Interviewer: The target is an immunity protein 40 domain-containing protein from Actinomycetes, possibly just one domain of it: MTVTDLSFLQPDLQSGARCDPNGEVSWPASQASAVIEALAGSGRLILGLDIRDYQSDGTFIEVPRWSYTGSDVQEACSIALAVLSHGDLPGEWVLVTW

The starting binder is an antibody Fv, numbered sequentially along each chain: VH: EVQLVESGGGLIQPGGSLRLSCAASGLELRYYNMHWVRQAPGKGLEWVSVLGLKGKTNYADSVKGRFTISRNNSKNTLYLQMNSLRAEDTAIYYCARHFELAFDSWGQGTLVTVSS VL: DIQMTQSPSSVSASVGDRVTITCRASQGIEIYLAWYQQKPGKAPQLLIYAASMLQSGVPPRFSGSGSGTDFTLTITSLQPEDFASYYCQQINKDLIATFGGGTKVEIK

The two are predicted to dock like this:
């Protein structure tokens, strides 16, 4: 089991996180923009976003949304926010990778 | 592995109707915003319509009221119902997947010719 | 609606040349700008999204720049396979898209 350090986030973003055993972390779509801004504000490079549609049996359908191939923290933040704001999301959870 | 295949084009008289289909494989359409784009012979690309994830639709002014975008999730197929066709609707019609703020996957298109 | 003005409409160039294509939006579109390549008889192919992000598999001789209203696609060493038409495109938050008029890059 991998435990991802979330201590740099405000308490509501820590408590909203869904942590998977492999270290992947998802947030409710309503919190995703705040998480993205906090990652960038702490100098963390966002590498991608996926949308998850968690099922009642604990499995999920994962819809790839975006992967960042650059190295600029602020550029990644700006694109990530734009990706989330274009239309409705195909699920209620956003996997953020950094 | 994503594949989009359009069909349903053909020759039709002005005022007629056609329904285009876009069969998808390698993705579930219900998870993506899907678009139709057309290109008149020798001309540039013209956006036609979008079907959003929760049934939200938008149309170019040139087709609004005449064209209807829809999908059948169980058949994984996108549709464009085209009514009251005009000569200026003559074009190759492409379907496209919206991904990463752009259209990353396109079909090869189906030709619609509207002439008397 | 947002209008996209693309220039030039055509350019004649030789293999190895640097080609620059510009696109202007009628109002600010932040980074929501894509570039497509289309070869004769083929569907368009995505080159660049978000103004500057290269799509997977696109050669590094392609680059995009700009934000707001003025955008540029650059090919730094034109290859035989790059003779094609190029289109810019914006898409807004309501998912309404507009294409530029296109630029045909031809062999000199």
């Amino acid at each position: 089991m991998t435990v991802t350090d979330l201590s740099f986030l405000q308490p509501d973003l820590q408590s909203g996180a869904r942590c998977d055993p492999n270290g992947e972390v998802s947030w409710p779509a309503s919190q995703a923009s705040a998480v993205i801004e906090a990652l960038a504000g702490s100098g963390r490079l966002i590498l991608g976003l996926d949308i998850r549609d968690y099922q009642s049996d604990g499995t999920f359908i994962e819809v790839p949304r975006w992967s960042y191939t650059g190295s600029d923290v602020q550029e990644a933040c700006s694109i990530a926010l734009a990706v989330l704001s274009h239309g409705d999301l195909p699920g209620e959870w956003v996997l953020v990778t950094w | 592995e994503v594949q989009l295949v359009e069909s349903g084009g053909g020759l039709i008289q002005p005022g007629g109707s056609l329904r285009l289909s876009c069969a998808a494989s390698g993705l579930e359409l219900r998870y993506y915003n899907m678009h139709w784009v057309r290109q008149a012979p020798g001309k540039g690309l013209e956006w036609v319509s979008v079907l959003g994830l929760k049934g939200k639709t938008n149309y170019a002014d040139s087709v609004k009221g005449r064209f209807t975008i829809s999908r059948n999730n169980s058949k994984n197929t996108l549709y464009l119902q085209m009514n009251s066709l005009r000569a200026e609707d003559t074009a190759i019609y492409y379907c496209a997947r919206h991904f990463e703020l752009a259209f990353d996957s396109w079909g090869q298109g189906t030709l619609v010719t509207v002439s008397s | 609606d947002i209008q996209m003005t693309q220039s030039p409409s055509s350019v004649s160039a030789s293999v190895g040349d640097r080609v620059t294509i510009t696109c202007r939006a009628s109002q600010g579109i932040e980074i929501y700008l894509a570039w497509y390549q289309q070869k004769p008889g083929k569907a368009p192919q995505l080159l660049i999204y978000a103004a500057s992000m290269l799509q997977s598999g696109v050669p590094p001789r392609f680059s995009g720049s700009g934000s707001g209203t003025d955008f540029t696609l650059t090919i730094t060493s034109l290859q035989p396979e790059d003779f094609a038409s190029y289109y810019c495109q914006q898409i807004n938050k309501d998912l309404i898209a507009t294409f530029g008029g296109g630029t045909k890059v031809e062999i000199k």

Where do they meet?

Designer: At the target's strand residues from Ile61 to Tyr68, a helix bearing Glu75, Ile79, Ala82 and Val83, and the loop from His86 to Pro90. All structures and binding changes here are computed predictions, not measurements.

Interviewer: What about alanine in place of heavy-chain Arg30, which grazes target Ile61?

Designer: Computed binding is essentially unchanged. Alanine makes no lasting contact, so the arginine probably contributes little. The starting sequence remains the working design.

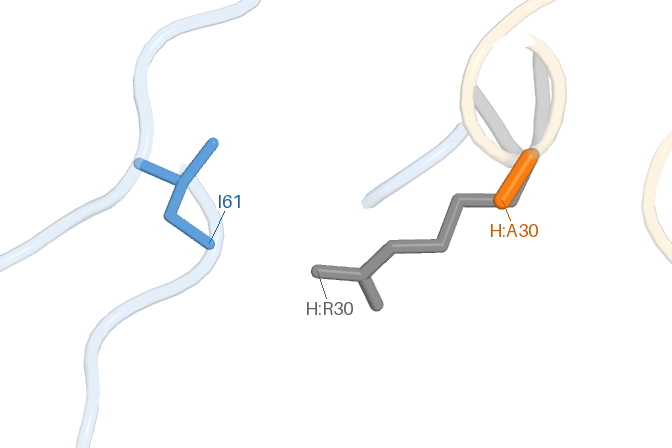
Alanine in place of heavy-chain Arg30 near target Ile61, with the old side chain gray, the new one orange and target residues blue. Here and below, any dashes link polar atoms that lie close in one sampled model; the text follows the consensus of the predictions, so the two can differ.

Interviewer: Heavy-chain Leu53 rests against target Asp88, Leu89 and Pro90. And valine in its place?

Designer: That gives a predicted gain and becomes the working design. Valine touches the same residues, so a shorter nonpolar side chain may simply fit this loop more comfortably.

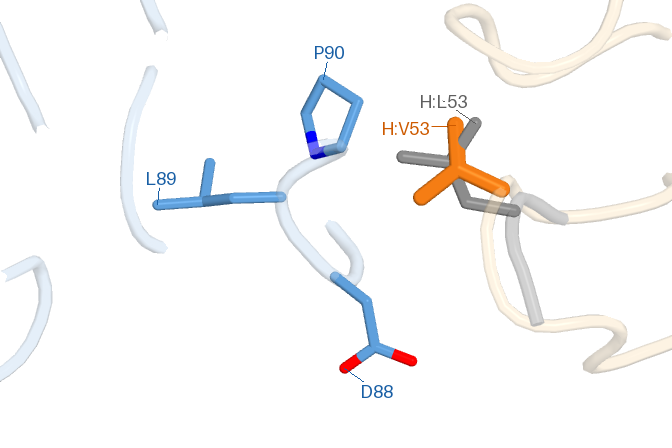
Valine in place of heavy-chain Leu53, with target Asp88, Leu89 and Pro90.

Interviewer: Take lysine in place of both heavy-chain Glu100 and light-chain Tyr49. Both lie against target Trp66; the tyrosine hydrogen-bonds to it, and the glutamate to the target's Ser67 backbone.

Designer: Computed binding goes down sharply, and the pair is dropped. No reliable pose emerges. Added positive charge near target Arg65 could be responsible, as could losing Trp66's partners.

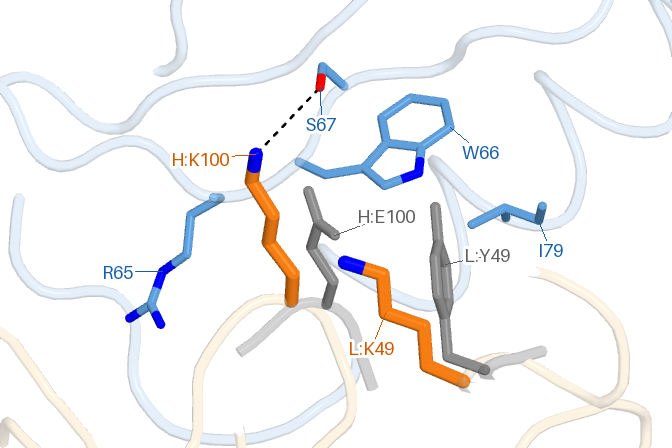
Lysine in place of heavy-chain Glu100 and light-chain Tyr49, with target Arg65, Trp66, Ser67 and Ile79.

Interviewer: And threonine in place of heavy-chain Val53, on target Asp88, Leu89 and Pro90?

Designer: The predicted effect is negative, so valine stays. Threonine keeps only Pro90, although heavy-chain Lys54 gains a backbone hydrogen bond to target Asp88. Since threonine resembles valine in shape, its hydroxyl is the likely misfit.

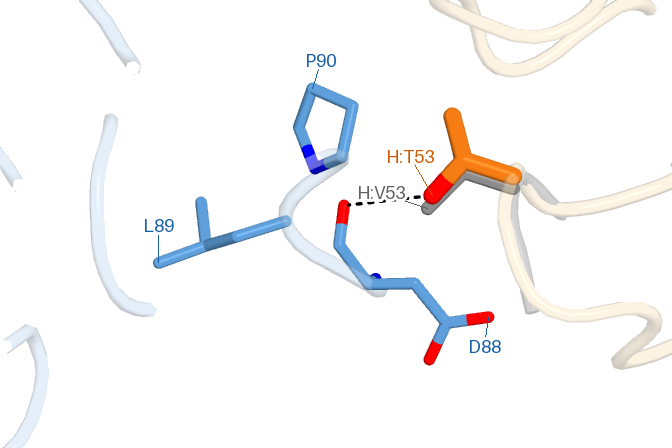
Threonine in place of heavy-chain Val53, with target Asp88, Leu89 and Pro90.

Interviewer: Consider phenylalanine in place of heavy-chain Tyr31, which touches target Ile61, Val63 and Pro90, with arginine in place of light-chain Met53, which touches target Tyr68 and Ile79.

Designer: This variant is predicted to bind more weakly and is set aside. Arginine keeps methionine's contacts, adding a hydrogen bond to target Thr69 and a salt bridge with Glu75. But phenylalanine loses Pro90, and light-chain Tyr49 leaves target Trp66. Those losses may outweigh the polar additions.

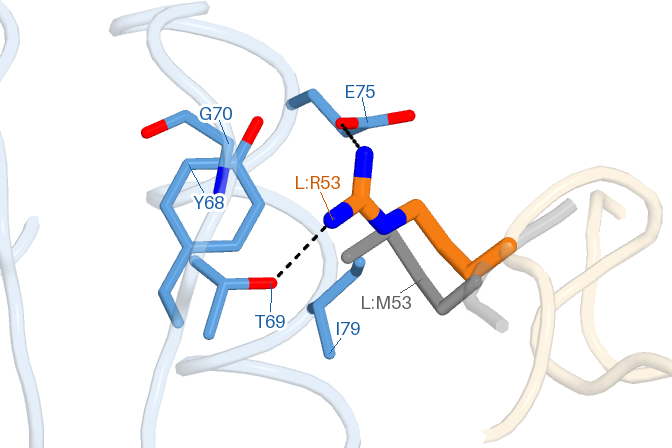
Arginine in place of light-chain Met53, with target Tyr68, Thr69, Glu75 and Ile79.

Interviewer: How about proline in place of heavy-chain Val53, on that Asp88 to Pro90 target loop, with asparagine in place of light-chain Tyr32, on target Ala82 and His86?

Designer: Computed binding holds about level, and the working design stands. Proline retains Asp88 and Pro90, asparagine hydrogen-bonds to His86, and the heavy-chain Lys54 and Lys56 backbones bond to Asp88. Light-chain Tyr49 loses its bond to target Trp66, so gains and losses may cancel.

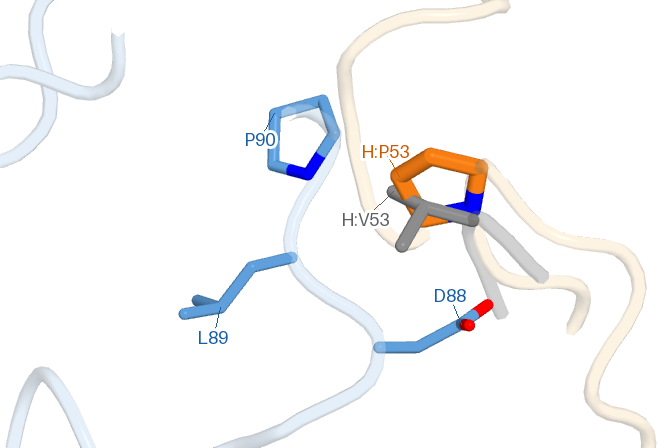
Proline in place of heavy-chain Val53, with target Asp88, Leu89 and Pro90.

Interviewer: Heavy-chain Phe99 lies against target Pro64 and Arg65. What of glutamine in its place, with valine in place of light-chain Tyr32, on target Ala82 and His86?

Designer: Computed binding goes up, and both substitutions enter the working design. Glutamine still touches Arg65 and hydrogen-bonds to the Pro64 backbone, as a phenyl ring cannot. Valine keeps His86, and light-chain Ser52 bonds to target Glu75. Satisfying the strand's backbone plausibly helps, but neither substitution can take sole credit.

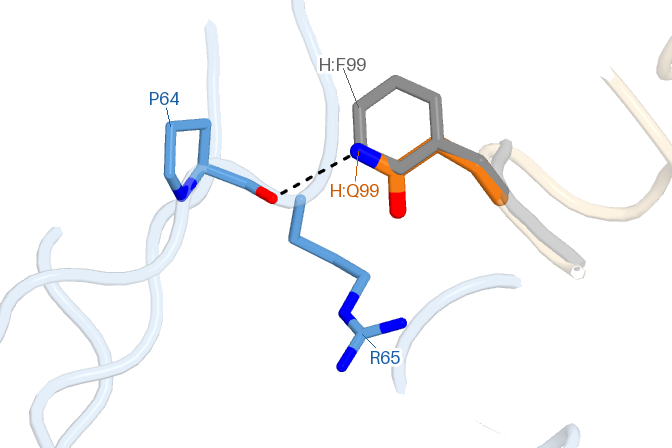
Glutamine in place of heavy-chain Phe99, with target Pro64 and Arg65.

Interviewer: Suppose we have asparagine in place of heavy-chain Leu101, which contacts target Ala82, Val83 and His86, and leucine in place of light-chain Ile31, on target Ile79.

Designer: There is a large predicted loss, and neither is kept. The new leucine touches target Ser78 and Ile79, while asparagine trades its predecessor's packing for a hydrogen bond to the Ala82 backbone. Light-chain Tyr49's bond to target Trp66 also goes. A polar amide probably suits this greasy patch poorly.

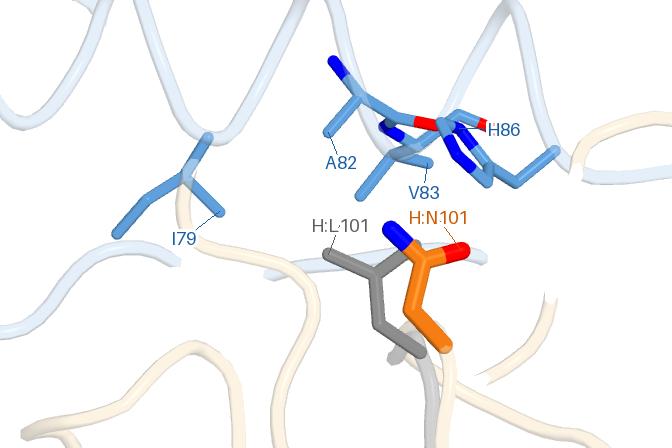
Asparagine in place of heavy-chain Leu101, with target Ile79, Ala82, Val83 and His86.

Interviewer: And threonine in place of heavy-chain Asn33, which just brushes target Gly87 and Asp88?

Designer: It is predicted to stabilize the complex and joins the working design. Threonine has no persistent target contact in this variant, so the contacts leave the gain unexplained.

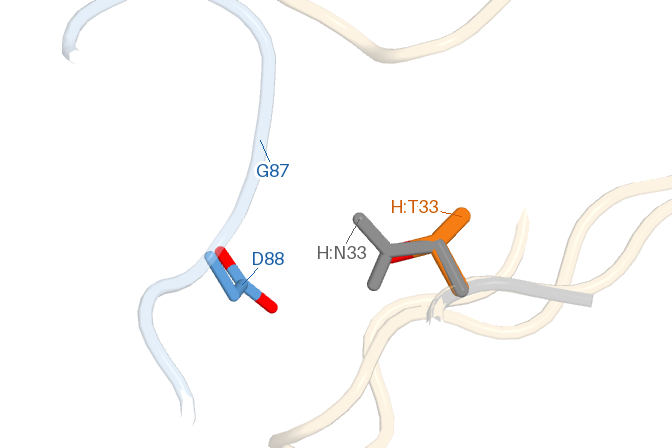
Threonine in place of heavy-chain Asn33, with target Gly87 and Asp88.

Interviewer: In the light chain, what about tyrosine in place of Val32, on target His86, with glycine in place of Leu95, which skims target His86 and Gly87?

Designer: The pair is predicted to destabilize the complex and is discarded. Tyrosine regains target Ala82, glycine makes no stable contact, and light-chain Lys93 loses target Ser85. The restored ring may be too bulky, though glycine's share is unknown.

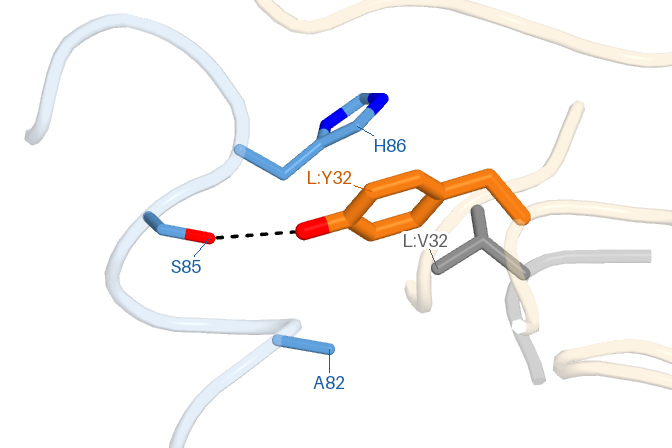
Tyrosine in place of light-chain Val32, with target Ala82, Ser85 and His86.

Interviewer: Take aspartate in place of heavy-chain Glu100, on target Trp66, and phenylalanine in place of light-chain Met53, on target Tyr68 and Ile79.

Designer: The predicted effect is strongly negative, so the working design stays. Both retain those contacts, and phenylalanine adds target Glu75, but light-chain Tyr49 loses hold of Trp66. Either substitution could be disturbing that neighborhood.

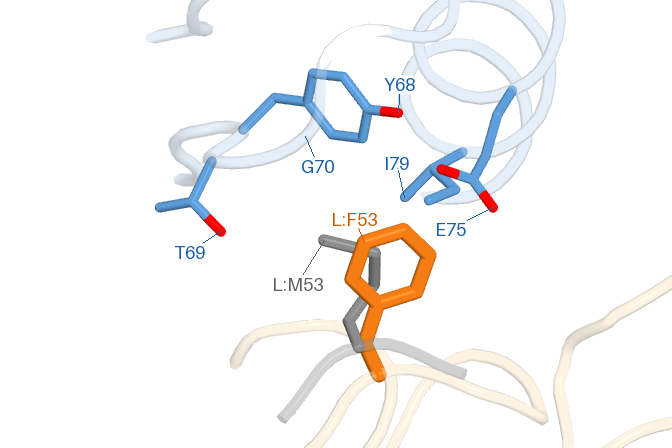
Phenylalanine in place of light-chain Met53, with target Tyr68, Glu75 and Ile79.

Interviewer: What happens with isoleucine in place of heavy-chain Leu101, on target Ala82, Val83 and His86, plus glycine in place of light-chain Leu95, lightly touching target His86 and Gly87?

Designer: This variant is predicted to bind more tightly and becomes the working design. Isoleucine keeps leucine's contacts, while glycine has no steady ones. Heavy-chain Thr33 and the heavy-chain Val53 backbone now hydrogen-bond to target Asp88. The target loop may settle better, but glycine also appears in a predicted loss, and neither substitution is isolated.

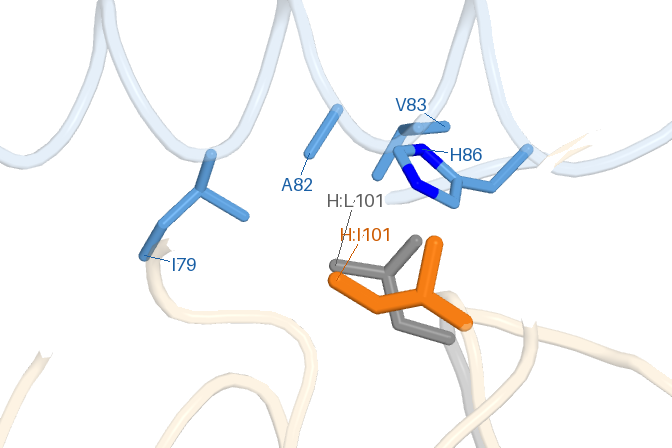
Isoleucine in place of heavy-chain Leu101, with target Ile79, Ala82, Val83 and His86.

Interviewer: And phenylalanine alone in place of light-chain Met53, against target Tyr68 and Ile79?

Designer: Computed binding goes down, so methionine remains. The ring keeps those contacts and even adds target Thr69. Perhaps a flexible side chain fits between strand and helix better than a rigid ring.

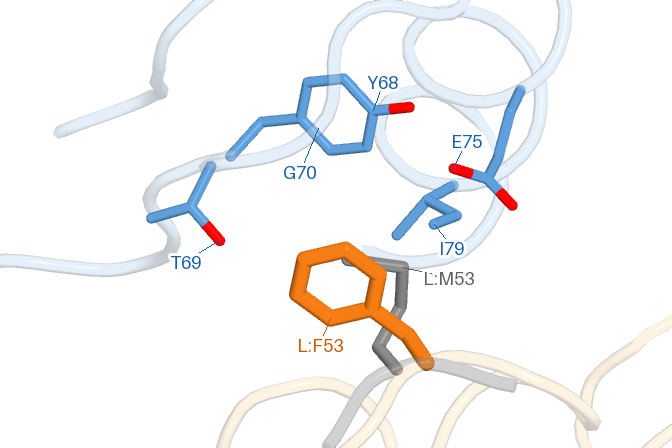
Phenylalanine in place of light-chain Met53, with target Tyr68, Thr69 and Ile79.

Interviewer: In the heavy chain, consider lysine in place of Tyr32, which rests on target Val63, and serine in place of Thr33, which hydrogen-bonds to target Asp88.

Designer: A steep predicted loss rules the pair out. Serine preserves the Asp88 bond, though heavy-chain Lys54 loses its own. Lysine bonds to the target's Pro64 backbone, but abandons Val63 and brings positive charge close to target Arg65. Repulsion and lost packing are likely causes.

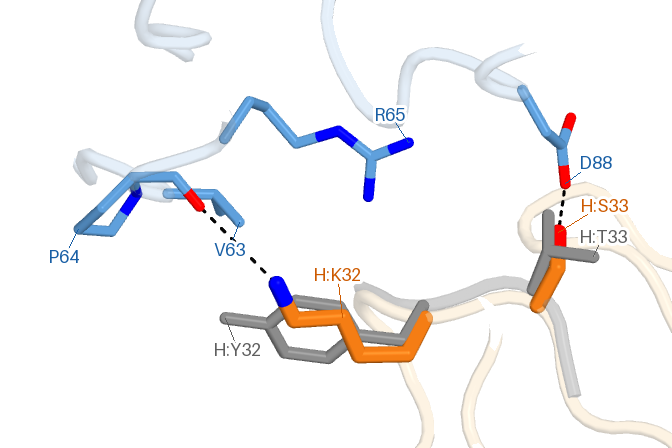
Lysine in place of heavy-chain Tyr32 and serine in place of heavy-chain Thr33, with target Val63, Pro64, Arg65 and Asp88.

Interviewer: What about methionine in place of light-chain Ser52, now scarcely touching target Glu75, with phenylalanine in place of light-chain Met53, on target Tyr68 and Ile79?

Designer: The variant is predicted to bind much more weakly and is not adopted. Both new side chains press against Glu75, and phenylalanine keeps Tyr68 and Ile79. The loss exceeds that of phenylalanine alone, suggesting that more nonpolar bulk beside this carboxylate adds a penalty.

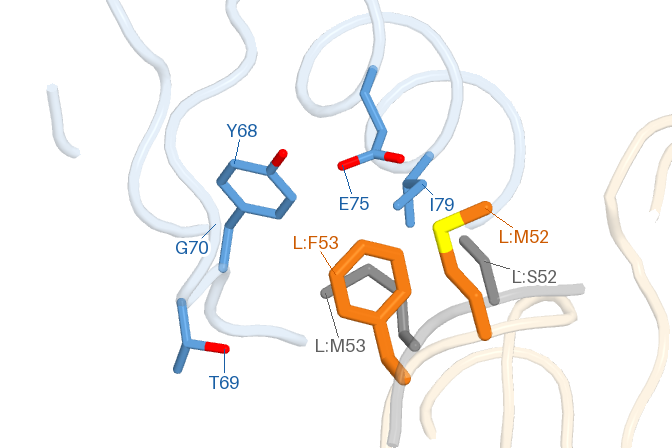
Methionine in place of light-chain Ser52 and phenylalanine in place of light-chain Met53, with target Tyr68, Glu75 and Ile79.

Interviewer: And tyrosine in place of heavy-chain Ile101, against target Ala82, Val83 and His86?

Designer: It is predicted to destabilize the complex severely, so isoleucine stays. No dependable pose is found; the ring is probably too large for that space.

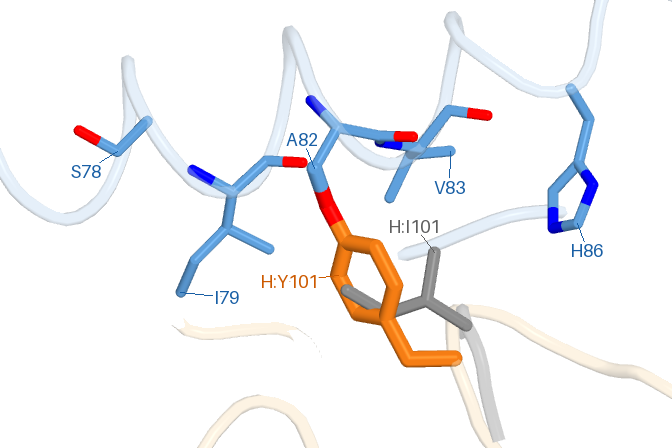
Tyrosine in place of heavy-chain Ile101, with target Ile79, Ala82, Val83 and His86.

Interviewer: Which design comes out best overall?

Designer: The one with heavy-chain Thr33, Val53, Gln99 and Ile101 and light-chain Val32 and Gly95. Its interface is confidently modelled, with a large predicted gain over the start: VH: EVQLVESGGGLIQPGGSLRLSCAASGLELRYYTMHWVRQAPGKGLEWVSVLGVKGKTNYADSVKGRFTISRNNSKNTLYLQMNSLRAEDTAIYYCARHQEIAFDSWGQGTLVTVSS VL: DIQMTQSPSSVSASVGDRVTITCRASQGIEIVLAWYQQKPGKAPQLLIYAASMLQSGVPPRFSGSGSGTDFTLTITSLQPEDFASYYCQQINKDGIATFGGGTKVEIK

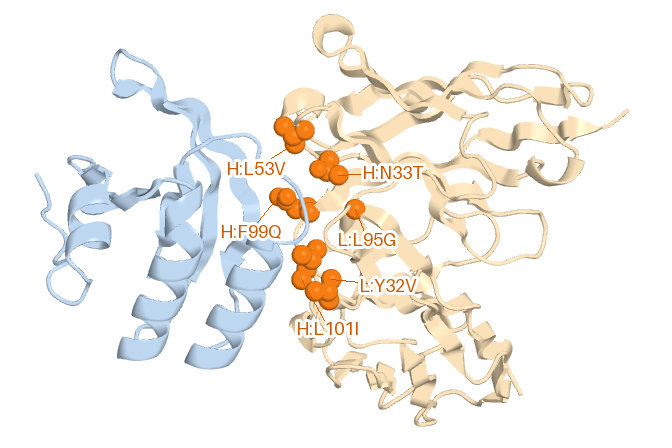
The whole final complex, with the target pale blue, the binder pale orange and side chains that differ from the start as orange spheres.

Interviewer: So what does this target want from a binder?

Designer: The predictions favor a medium-sized aliphatic side chain at heavy-chain 101 against target Ala82, Val83 and His86, a compact nonpolar one at heavy-chain 53 beside target Pro90, and flexible methionine at light-chain 53 on target Tyr68 and Ile79.

Along the target's strand, they favor keeping heavy-chain Tyr31 and Tyr32 on Val63, and heavy-chain Glu100 and light-chain Tyr49 on Trp66, though these positions only vary in pairs. Heavy-chain Gln99 bonding to the target's Pro64 backbone is favored together with a small light-chain Val32 at target His86. Target Asp88 accepts hydrogen bonds from heavy-chain Thr33 and the backbone of heavy-chain 53 and 54.

They argue against rings at heavy-chain 101 or light-chain 53 and a hydroxyl at heavy-chain 53. More tentatively, they disfavor an amide at heavy-chain 101, positive charge near target Arg65 and greasy bulk beside target Glu75.